# Editing a minibinder against a Pseudidiomarina Fe-S metabolism protein

The target is an Fe-S metabolism associated domain-containing protein from Pseudidiomarina, possibly a single domain of it.

Target sequence: MGGREQRMRFLVQQAATLPTFSAVERDMAQEVFGCEARVWLLLNLRPDDTAEDSIEVRFDSESRVVKGLLALIQQAVDGASAQQVADYDLDAHLAALGLTDFVSSSRRNGLRAAVTLLKESAARPG

Starting binder sequence: MRSRRRRRRRRRRRRLRRMARFMRIFSLLYELDGDADPEQVIPHLARIFPGADEEIEFFAEFAA

Predicted complex (target, then binder):
Amino acid sequence: MGGREQRMRFLVQQAATLPTFSAVERDMAQEVFGCEARVWLLLNLRPDDTAEDSIEVRFDSESRVVKGLLALIQQAVDGASAQQVADYDLDAHLAALGLTDFVSSSRRNGLRAAVTLLKESAARPG
Amino acid sequence: MRSRRRRRRRRRRRRLRRMARFMRIFSLLYELDGDADPEQVIPHLARIFPGADEEIEFFAEFAA
């Protein structure tokens, strides 16, 4: 496990997997408060003929590092059911990747705000 | 007949999508750790998604 430079490079690589939202998409998106940088969420429900819908999740941010962290969240929850989104544990995910101490408490609180909004949006009653 | 075939295809696509998601998480752990194996990843998946036991069991069988 490399030091801070390796983790930074990894997050920059993950950020590159997320397309930047267009102006129209940012206008349609929900903005997350509590983050040091601006963060946007686009969430869509994909109906299916079982009780478990598939949720499309896309994030964007002005910060490359925050965007990299959001890319990890997006990869874990994009295509998940509403129940899986409700159950998603951000702290456990960061710990599994060895990123817990890398992320400042301010950034972690911002990421928690993003996950809270995600969970609220996914849990809309049907 | 057509509705059964469409329902079966949708169910299969959902299952594959769920598998792909877990494979993405596994791949990222491998990229950072360089030597992650499925037996070490399964406990992490159970912590990240505590309510997904059936899907984690399915992934564990696939990854074995």
């Amino acid at each position: 496990m490399g030091g801070r430079e390796q983790r930074m490079r990894f997050l920059v690589q993950q950020a590159a997997t997320l397309p930047t939202f267009s102006a129209v998409e940012r206008d349609m998106a929900q903005e997350v408060f509590g983050c040091e940088a601006r963060v946007w969420l686009l969430l869509n429900l994909r109906p299916d003929d079982t009780a478990e819908d598939s949720i499309e999740v896309r994030f964007d941010s002005e910060s490359r590092v925050v965007k990299g962290l959001l890319a990890l969240i997006q990869q874990a929850v994009d295509g998940a059911s509403a129940q899986q989104v409700a159950d998603y544990d951000l702290d456990a995910h960061l710990a599994a990747l060895g990123l817990t101490d890398f992320v400042s408490s301010s950034r972690r609180n911002g990421l928690r705000a993003a996950v809270t909004l995600l969970k609220e949006s996914a849990a809309r009653p049907g | 007949m057509r509705s059964r075939r469409r329902r079966r295809r949708r169910r299969r696509r959902r299952r594959l999508r769920r598998m792909a998601r877990f494979m993405r998480i596994f791949s990222l752990l491998y990229e950072l750790d360089g030597d992650a194996d499925p037996e070490q990843v399964i406990p992490h998946l159970a912590r990240i998604f505590p309510g997904a036991d059936e899907e984690i069991e399915f992934f564990a069988e696939f990854a074995a």

All structures and binding changes here are computed predictions, not measurements.

## Variant 1

Q: The starting binder has no reliably modelled placement, so its contacts are unknown. What are L32F, in its first helix, and A52I, in a loop, likely to do to binding?

A: Likely diminish it. The variant cannot be placed reliably either, so no contacts explain the decline. The start remains the running best.

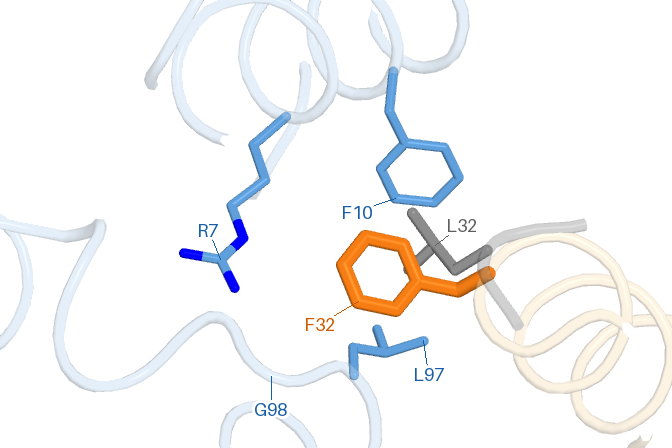
Binder edit L32F with target R7, F10, L97 and G98, showing the old side chain in gray, the new one in orange and target residues in blue. Only one of the repeated predictions is pictured each time, with dashes for its possible hydrogen bonds; the text counts only contacts that most of the models share.

## Variant 2

Q: R18A and I25V shorten two first-helix side chains whose contacts are likewise unknown. Do they make the modelled binder stickier?

A: Yes, it is predicted to be stickier, and both edits enter the running best. The binder now settles into place, with V25 against target A76 and A18 making no lasting contact. Valine may fit better beside that small, nonpolar residue, though either edit could be responsible.

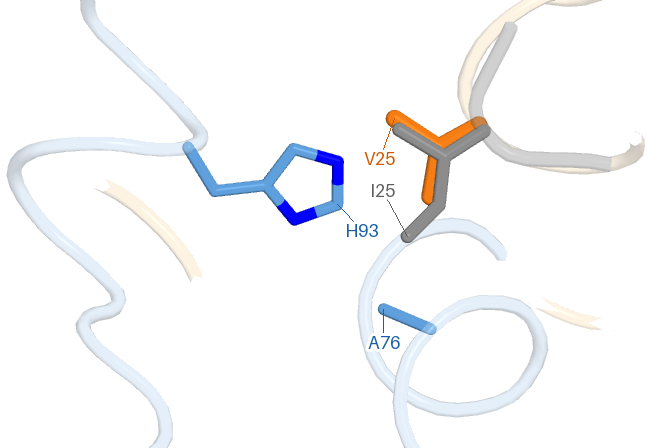
Binder edit I25V with target A76 and H93.

## Variant 3

Q: Binder R21 hydrogen-bonds to target Q84 and the A76 backbone, and lies against V77 and A80. Binder E31 grazes target F10 and Q14. Binder I48, in the second helix, nestles against target Y88, A92 and H93 and shares a backbone hydrogen bond with D89. What do R21Y, E31S and I48D do to the predicted strength of the complex?

A: They weaken it greatly and are dropped. No dependable placement survives. Tyrosine probably cannot reproduce arginine's bonds, and aspartate puts charge on a largely nonpolar patch, but the effects cannot be separated.

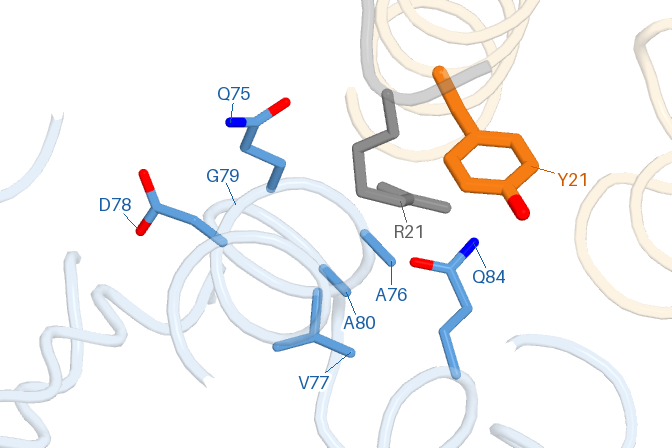
Binder edit R21Y, overlaid on the earlier design's pose, with target A76, V77, A80 and Q84.

## Variant 4

Q: In the binder's first helix, R9 has no lasting contact and R10 brushes target T50, A51 and E52. In the second, H44 rests on target A96. What are R9S, R10Q and H44L likely to do to binding?

A: Likely nothing, so the running best stands. Binder S9 stays free, Q10 meets target T50, and L44 keeps the contact with A96. These positions appear to allow some variety.

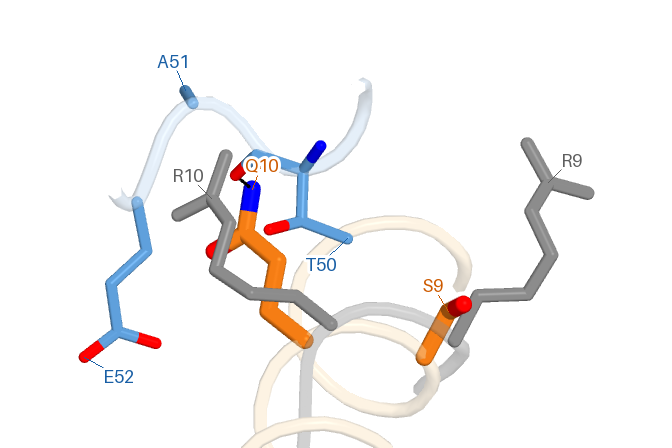
Binder edits R10Q and R9S with target T50, A51 and E52.

## Variant 5

Q: Binder V25 and the loop residue F49 both touch target A76, and F49 also reaches Y88. Do V25A and F49S make the modelled binder stickier?

A: No, it is predicted to be far less sticky, and neither edit is kept. Its position becomes uncertain. Shrinking both side chains probably strips the nonpolar cover from target A76.

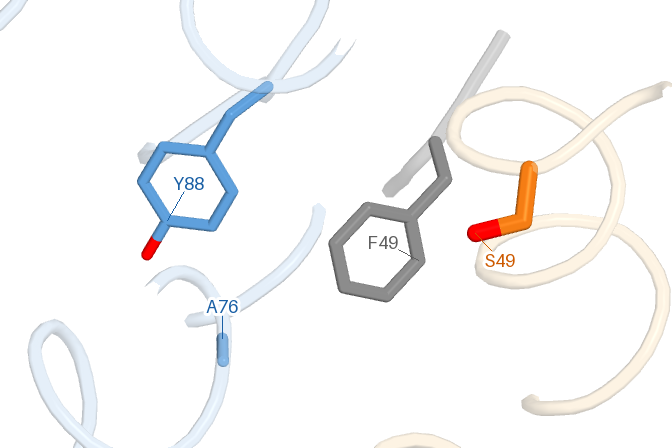
Binder edit F49S, overlaid on the earlier design's pose, with target A76 and Y88.

## Variant 6

Q: Binder R10 skims target T50, A51 and E52, while R13, a helical turn along, skims D48 and T50. What do R10L and R13H do to the predicted strength of the complex?

A: Nothing notable, and the running best is unchanged. Binder L10 lies against target T50 and A51, and H13 touches and hydrogen-bonds to T50. These closer contacts may only offset the loss of positive charge beside an acidic stretch.

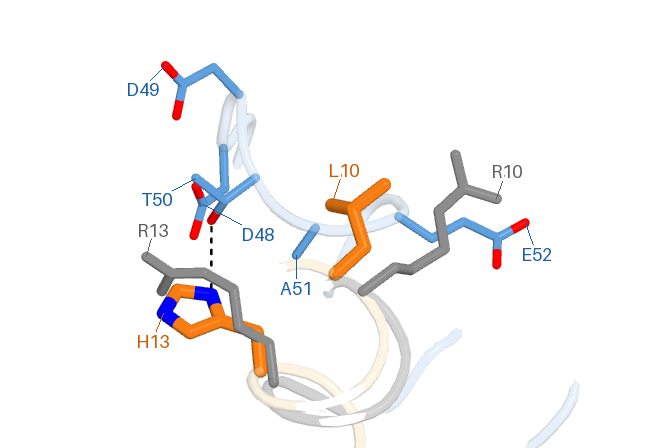
Binder edits R10L and R13H with target D48, D49, T50, A51 and E52.

## Variant 7

Q: Binder R10 lightly touches target T50, A51 and E52, and binder F49 sits against target A76 and Y88. What are R10E and F49L likely to do to binding?

A: Likely diminish it severely, so both are discarded. The binder no longer docks convincingly. Glutamate may be repelled by the target's nearby acids, and leucine may not fill the space of an aromatic ring. Either could explain the loss.

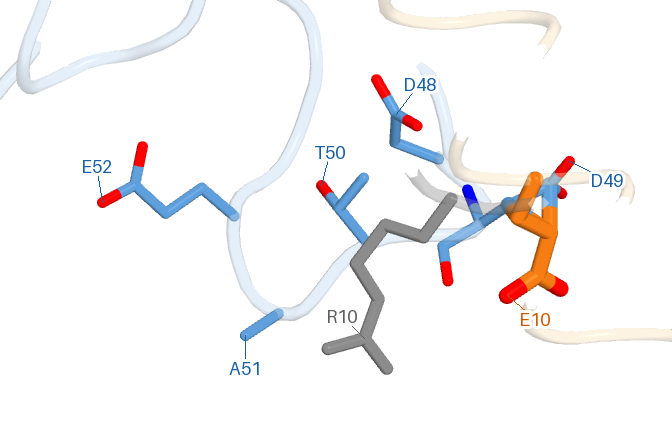
Binder edit R10E with target D48, D49, T50, A51 and E52.

## Variant 8

Q: Binder H44 rests on target A96, and the binder's loop residue A52 has no regular partner. Do H44L and A52Q make the modelled binder stickier?

A: Yes, it is predicted to be stickier, and both join the running best. Binder L44 keeps the A96 contact, while Q52 touches and hydrogen-bonds to target Q84. H44L also appeared in the neutral variant 4, which suggests, without proving, that the glutamine's longer, polar side chain supplies the gain.

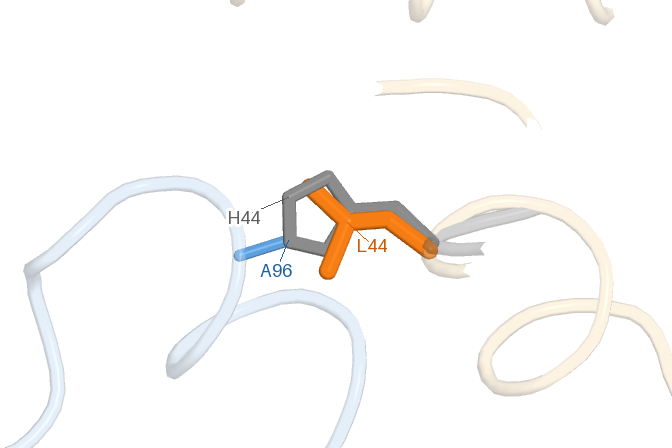
Binder edit H44L with target A96.

## Variant 9

Q: Binder R47 just reaches target D89 and A92. Its neighbor I48 fits against target Y88, A92 and H93, with a backbone hydrogen bond to D89. What do R47S and I48E do to the predicted strength of the complex?

A: They weaken it sharply and are left behind. The docking becomes unreliable. As in variant 3, an acid replaces the isoleucine, and burying that charge near target D89 is probably costly. Losing binder R47 could add to the problem.

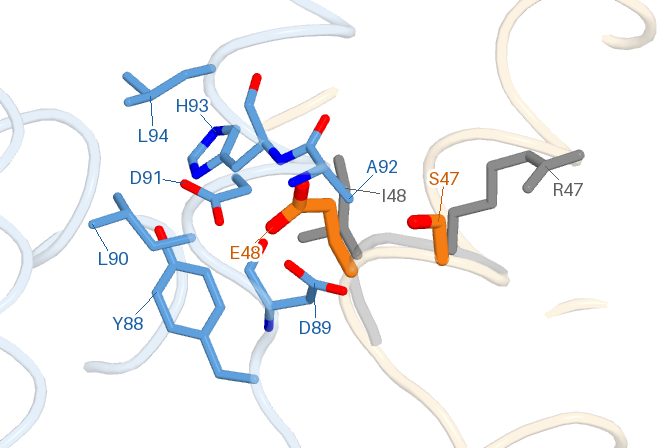
Binder edits I48E and R47S, overlaid on the earlier design's pose, with target Y88, D89, A92 and H93.

## Variant 10

Q: Binder L44 touches target A96, and binder Q52 hydrogen-bonds to target Q84. What are L44F and Q52A likely to do to binding?

A: Likely diminish it greatly, so the running best stays. No trustworthy arrangement emerges. Alanine cannot make the bond to target Q84, but earlier designs docked with A52, so suspicion also falls on phenylalanine being too bulky at binder position 44.

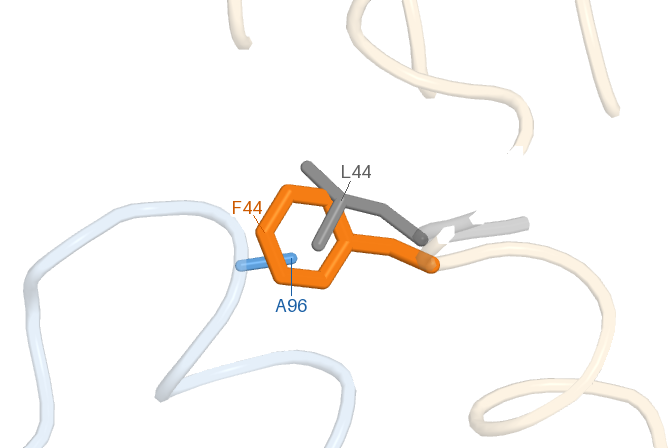
Binder edit L44F with target A96.

## Variant 11

Q: Binder R21 lies along target A76, V77 and A80, hydrogen-bonding to Q84 and the A76 backbone. Binder R24 leans on target Q75 and hydrogen-bonds to the backbones of Q75 and D78. Do R21W and R24Y make the modelled binder stickier?

A: No, it is predicted to be much less sticky, and the edits are set aside. The binder loses its settled position. Stiff aromatic rings probably cannot reach backbone oxygens as flexible arginines do.

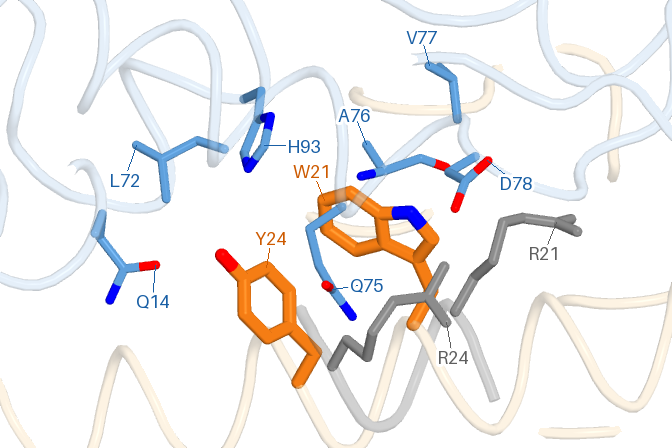
Binder edits R21W and R24Y with target Q75, A76, V77 and D78.

## Variant 12

Q: Binder R10 touches target A51, while binder R21 spans target A76, V77, A80 and Q84. What do R10A and R21E do to the predicted strength of the complex?

A: They weaken it drastically, and neither is retained. The placement is again uncertain. Binder position 10 has tolerated other uncharged residues, so R21E is the likelier cause: glutamate cannot donate the hydrogen bonds that arginine does.

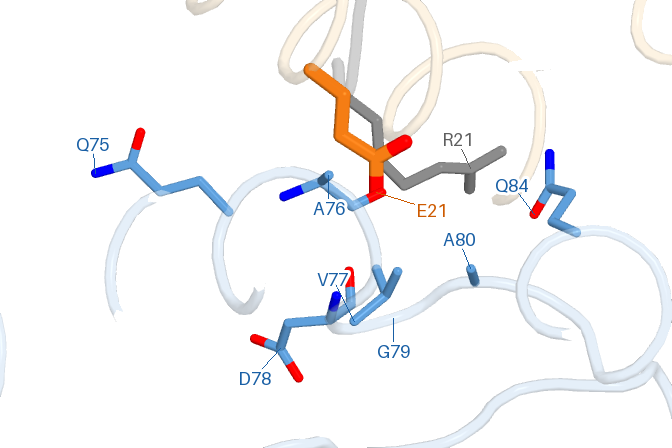
Binder edit R21E with target A76, V77, A80 and Q84.

## Variant 13

Q: Binder L32 sits against target R7, F10 and L97, and its backbone hydrogen-bonds to Q6. Binder E61, in the third helix, has no stable target contact. What are L32M and E61R likely to do to binding?

A: Likely nothing, and the running best holds. Binder M32 touches only target F10, R61 stays free, and binder R10 lets go of target A51. The contacts thin out at little predicted cost, perhaps because methionine preserves the nonpolar contact with F10.

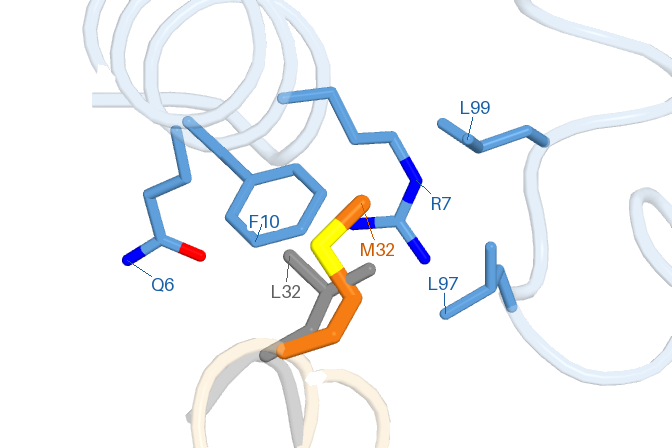
Binder edit L32M with target Q6, R7, F10, L97 and L99.

## Variant 14

Q: Binder L32 still contacts target Q6, R7, F10 and L97. Binder A46 and F58, in the second and third helices, have no lasting target partners. Do L32M, A46K and F58E make the modelled binder stickier?

A: Yes, it is predicted to be stickier, and all three enter the running best. Binder M32 meets target R7, F10 and L97 without the Q6 bond, while K46 and E58 stay free. Binder R21 gains a hydrogen bond to the target's G79 backbone, and binder R10 leaves target A51. Since L32M brought no gain in variant 13, the new charges may help indirectly, perhaps by steadying the binder's fold.

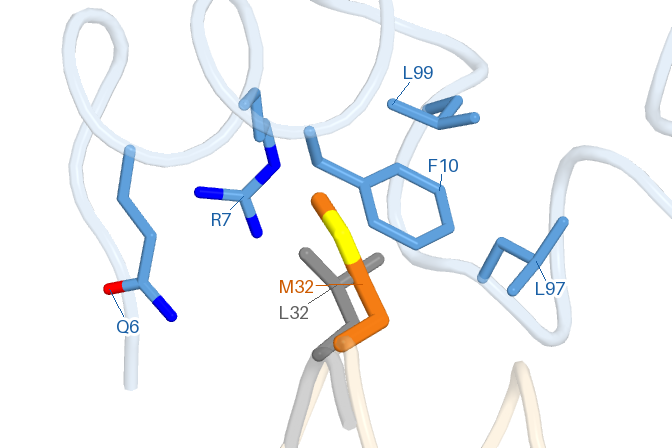
Binder edit L32M with target Q6, R7, F10, L97 and L99.

## Variant 15

Q: Binder E31 grazes target F10, and G34, in the loop after the first helix, makes no consistent contact. What do E31A and G34P do to the predicted strength of the complex?

A: They strengthen it, and both pass into the running best. Neither new residue holds on to the target, so contacts do not explain the gain. Alanine may stabilize the helix, or proline may stiffen the loop.

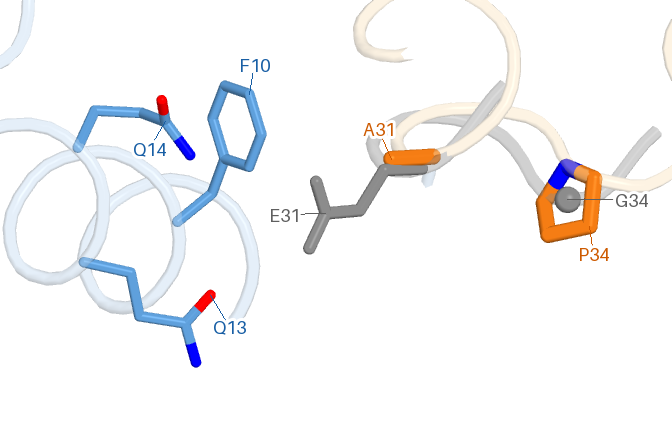
Binder edits E31A and G34P with target F10, Q13 and Q14.

## Variant 16

Q: In a binder loop, F49 lies against target A76 and P50 brushes target D87. What are F49R and P50K likely to do to binding?

A: Likely diminish it greatly, so both are dropped. The binder has no convincing placement. Arginine is probably a poor replacement for a nonpolar ring beside target A76, and losing proline may loosen the loop.

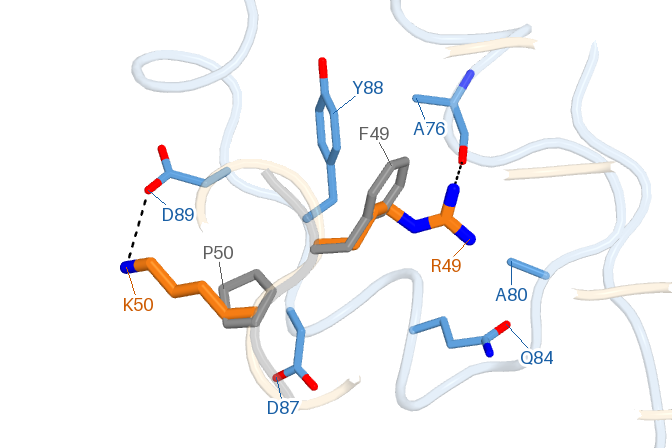
Binder edits F49R and P50K with target A76, D87 and Y88.

## What the predictions favor

The overall best is variant 15, which carries R18A, I25V, E31A, L32M, G34P, H44L, A46K, A52Q and F58E. It is predicted to bind far better than the start, with a confidently modelled interface.

Final binder sequence: MRSRRRRRRRRRRRRLRAMARFMRVFSLLYAMDPDADPEQVIPLLKRIFPGQDEEIEEFAEFAA

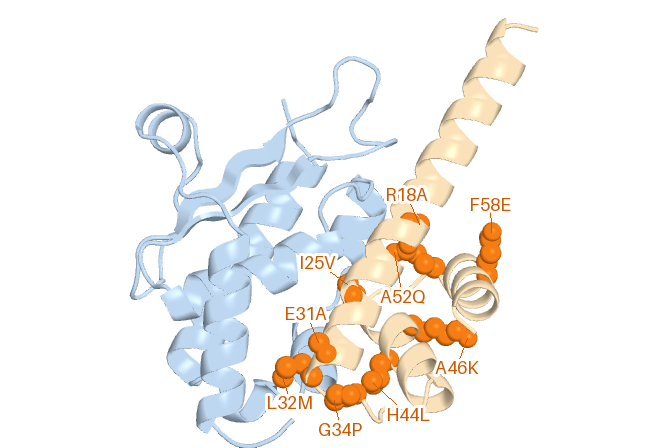
The whole final complex, with the target in pale blue, the binder in pale orange and side chains that differ from the start as orange spheres.

The predictions favor nonpolar side chains against the target's helices. Binder V25 and F49 cover target A76, and I48 fits against Y88, A92 and H93. Binder L28, L29, M32 and L44 extend this surface across target F10, Q75, A96 and L97.

Beside it, the models favor long hydrogen-bonding side chains. Binder R21 bonds to target Q84 and the G79 backbone, R24 to Q75 and the D78 backbone, and Q52 to Q84. Binder R10 and R14 form salt bridges with target D53, as R13 and R17 do with D49, although R17 also sits near the like-charged target R46. Arginines 10 and 13 were replaceable in an earlier design, so they may matter less.

The changes to avoid, all seen only alongside other edits, are replacing binder R21, R24 or F49, shrinking V25 to alanine, putting an acid at 10 or 48, and putting phenylalanine at 44.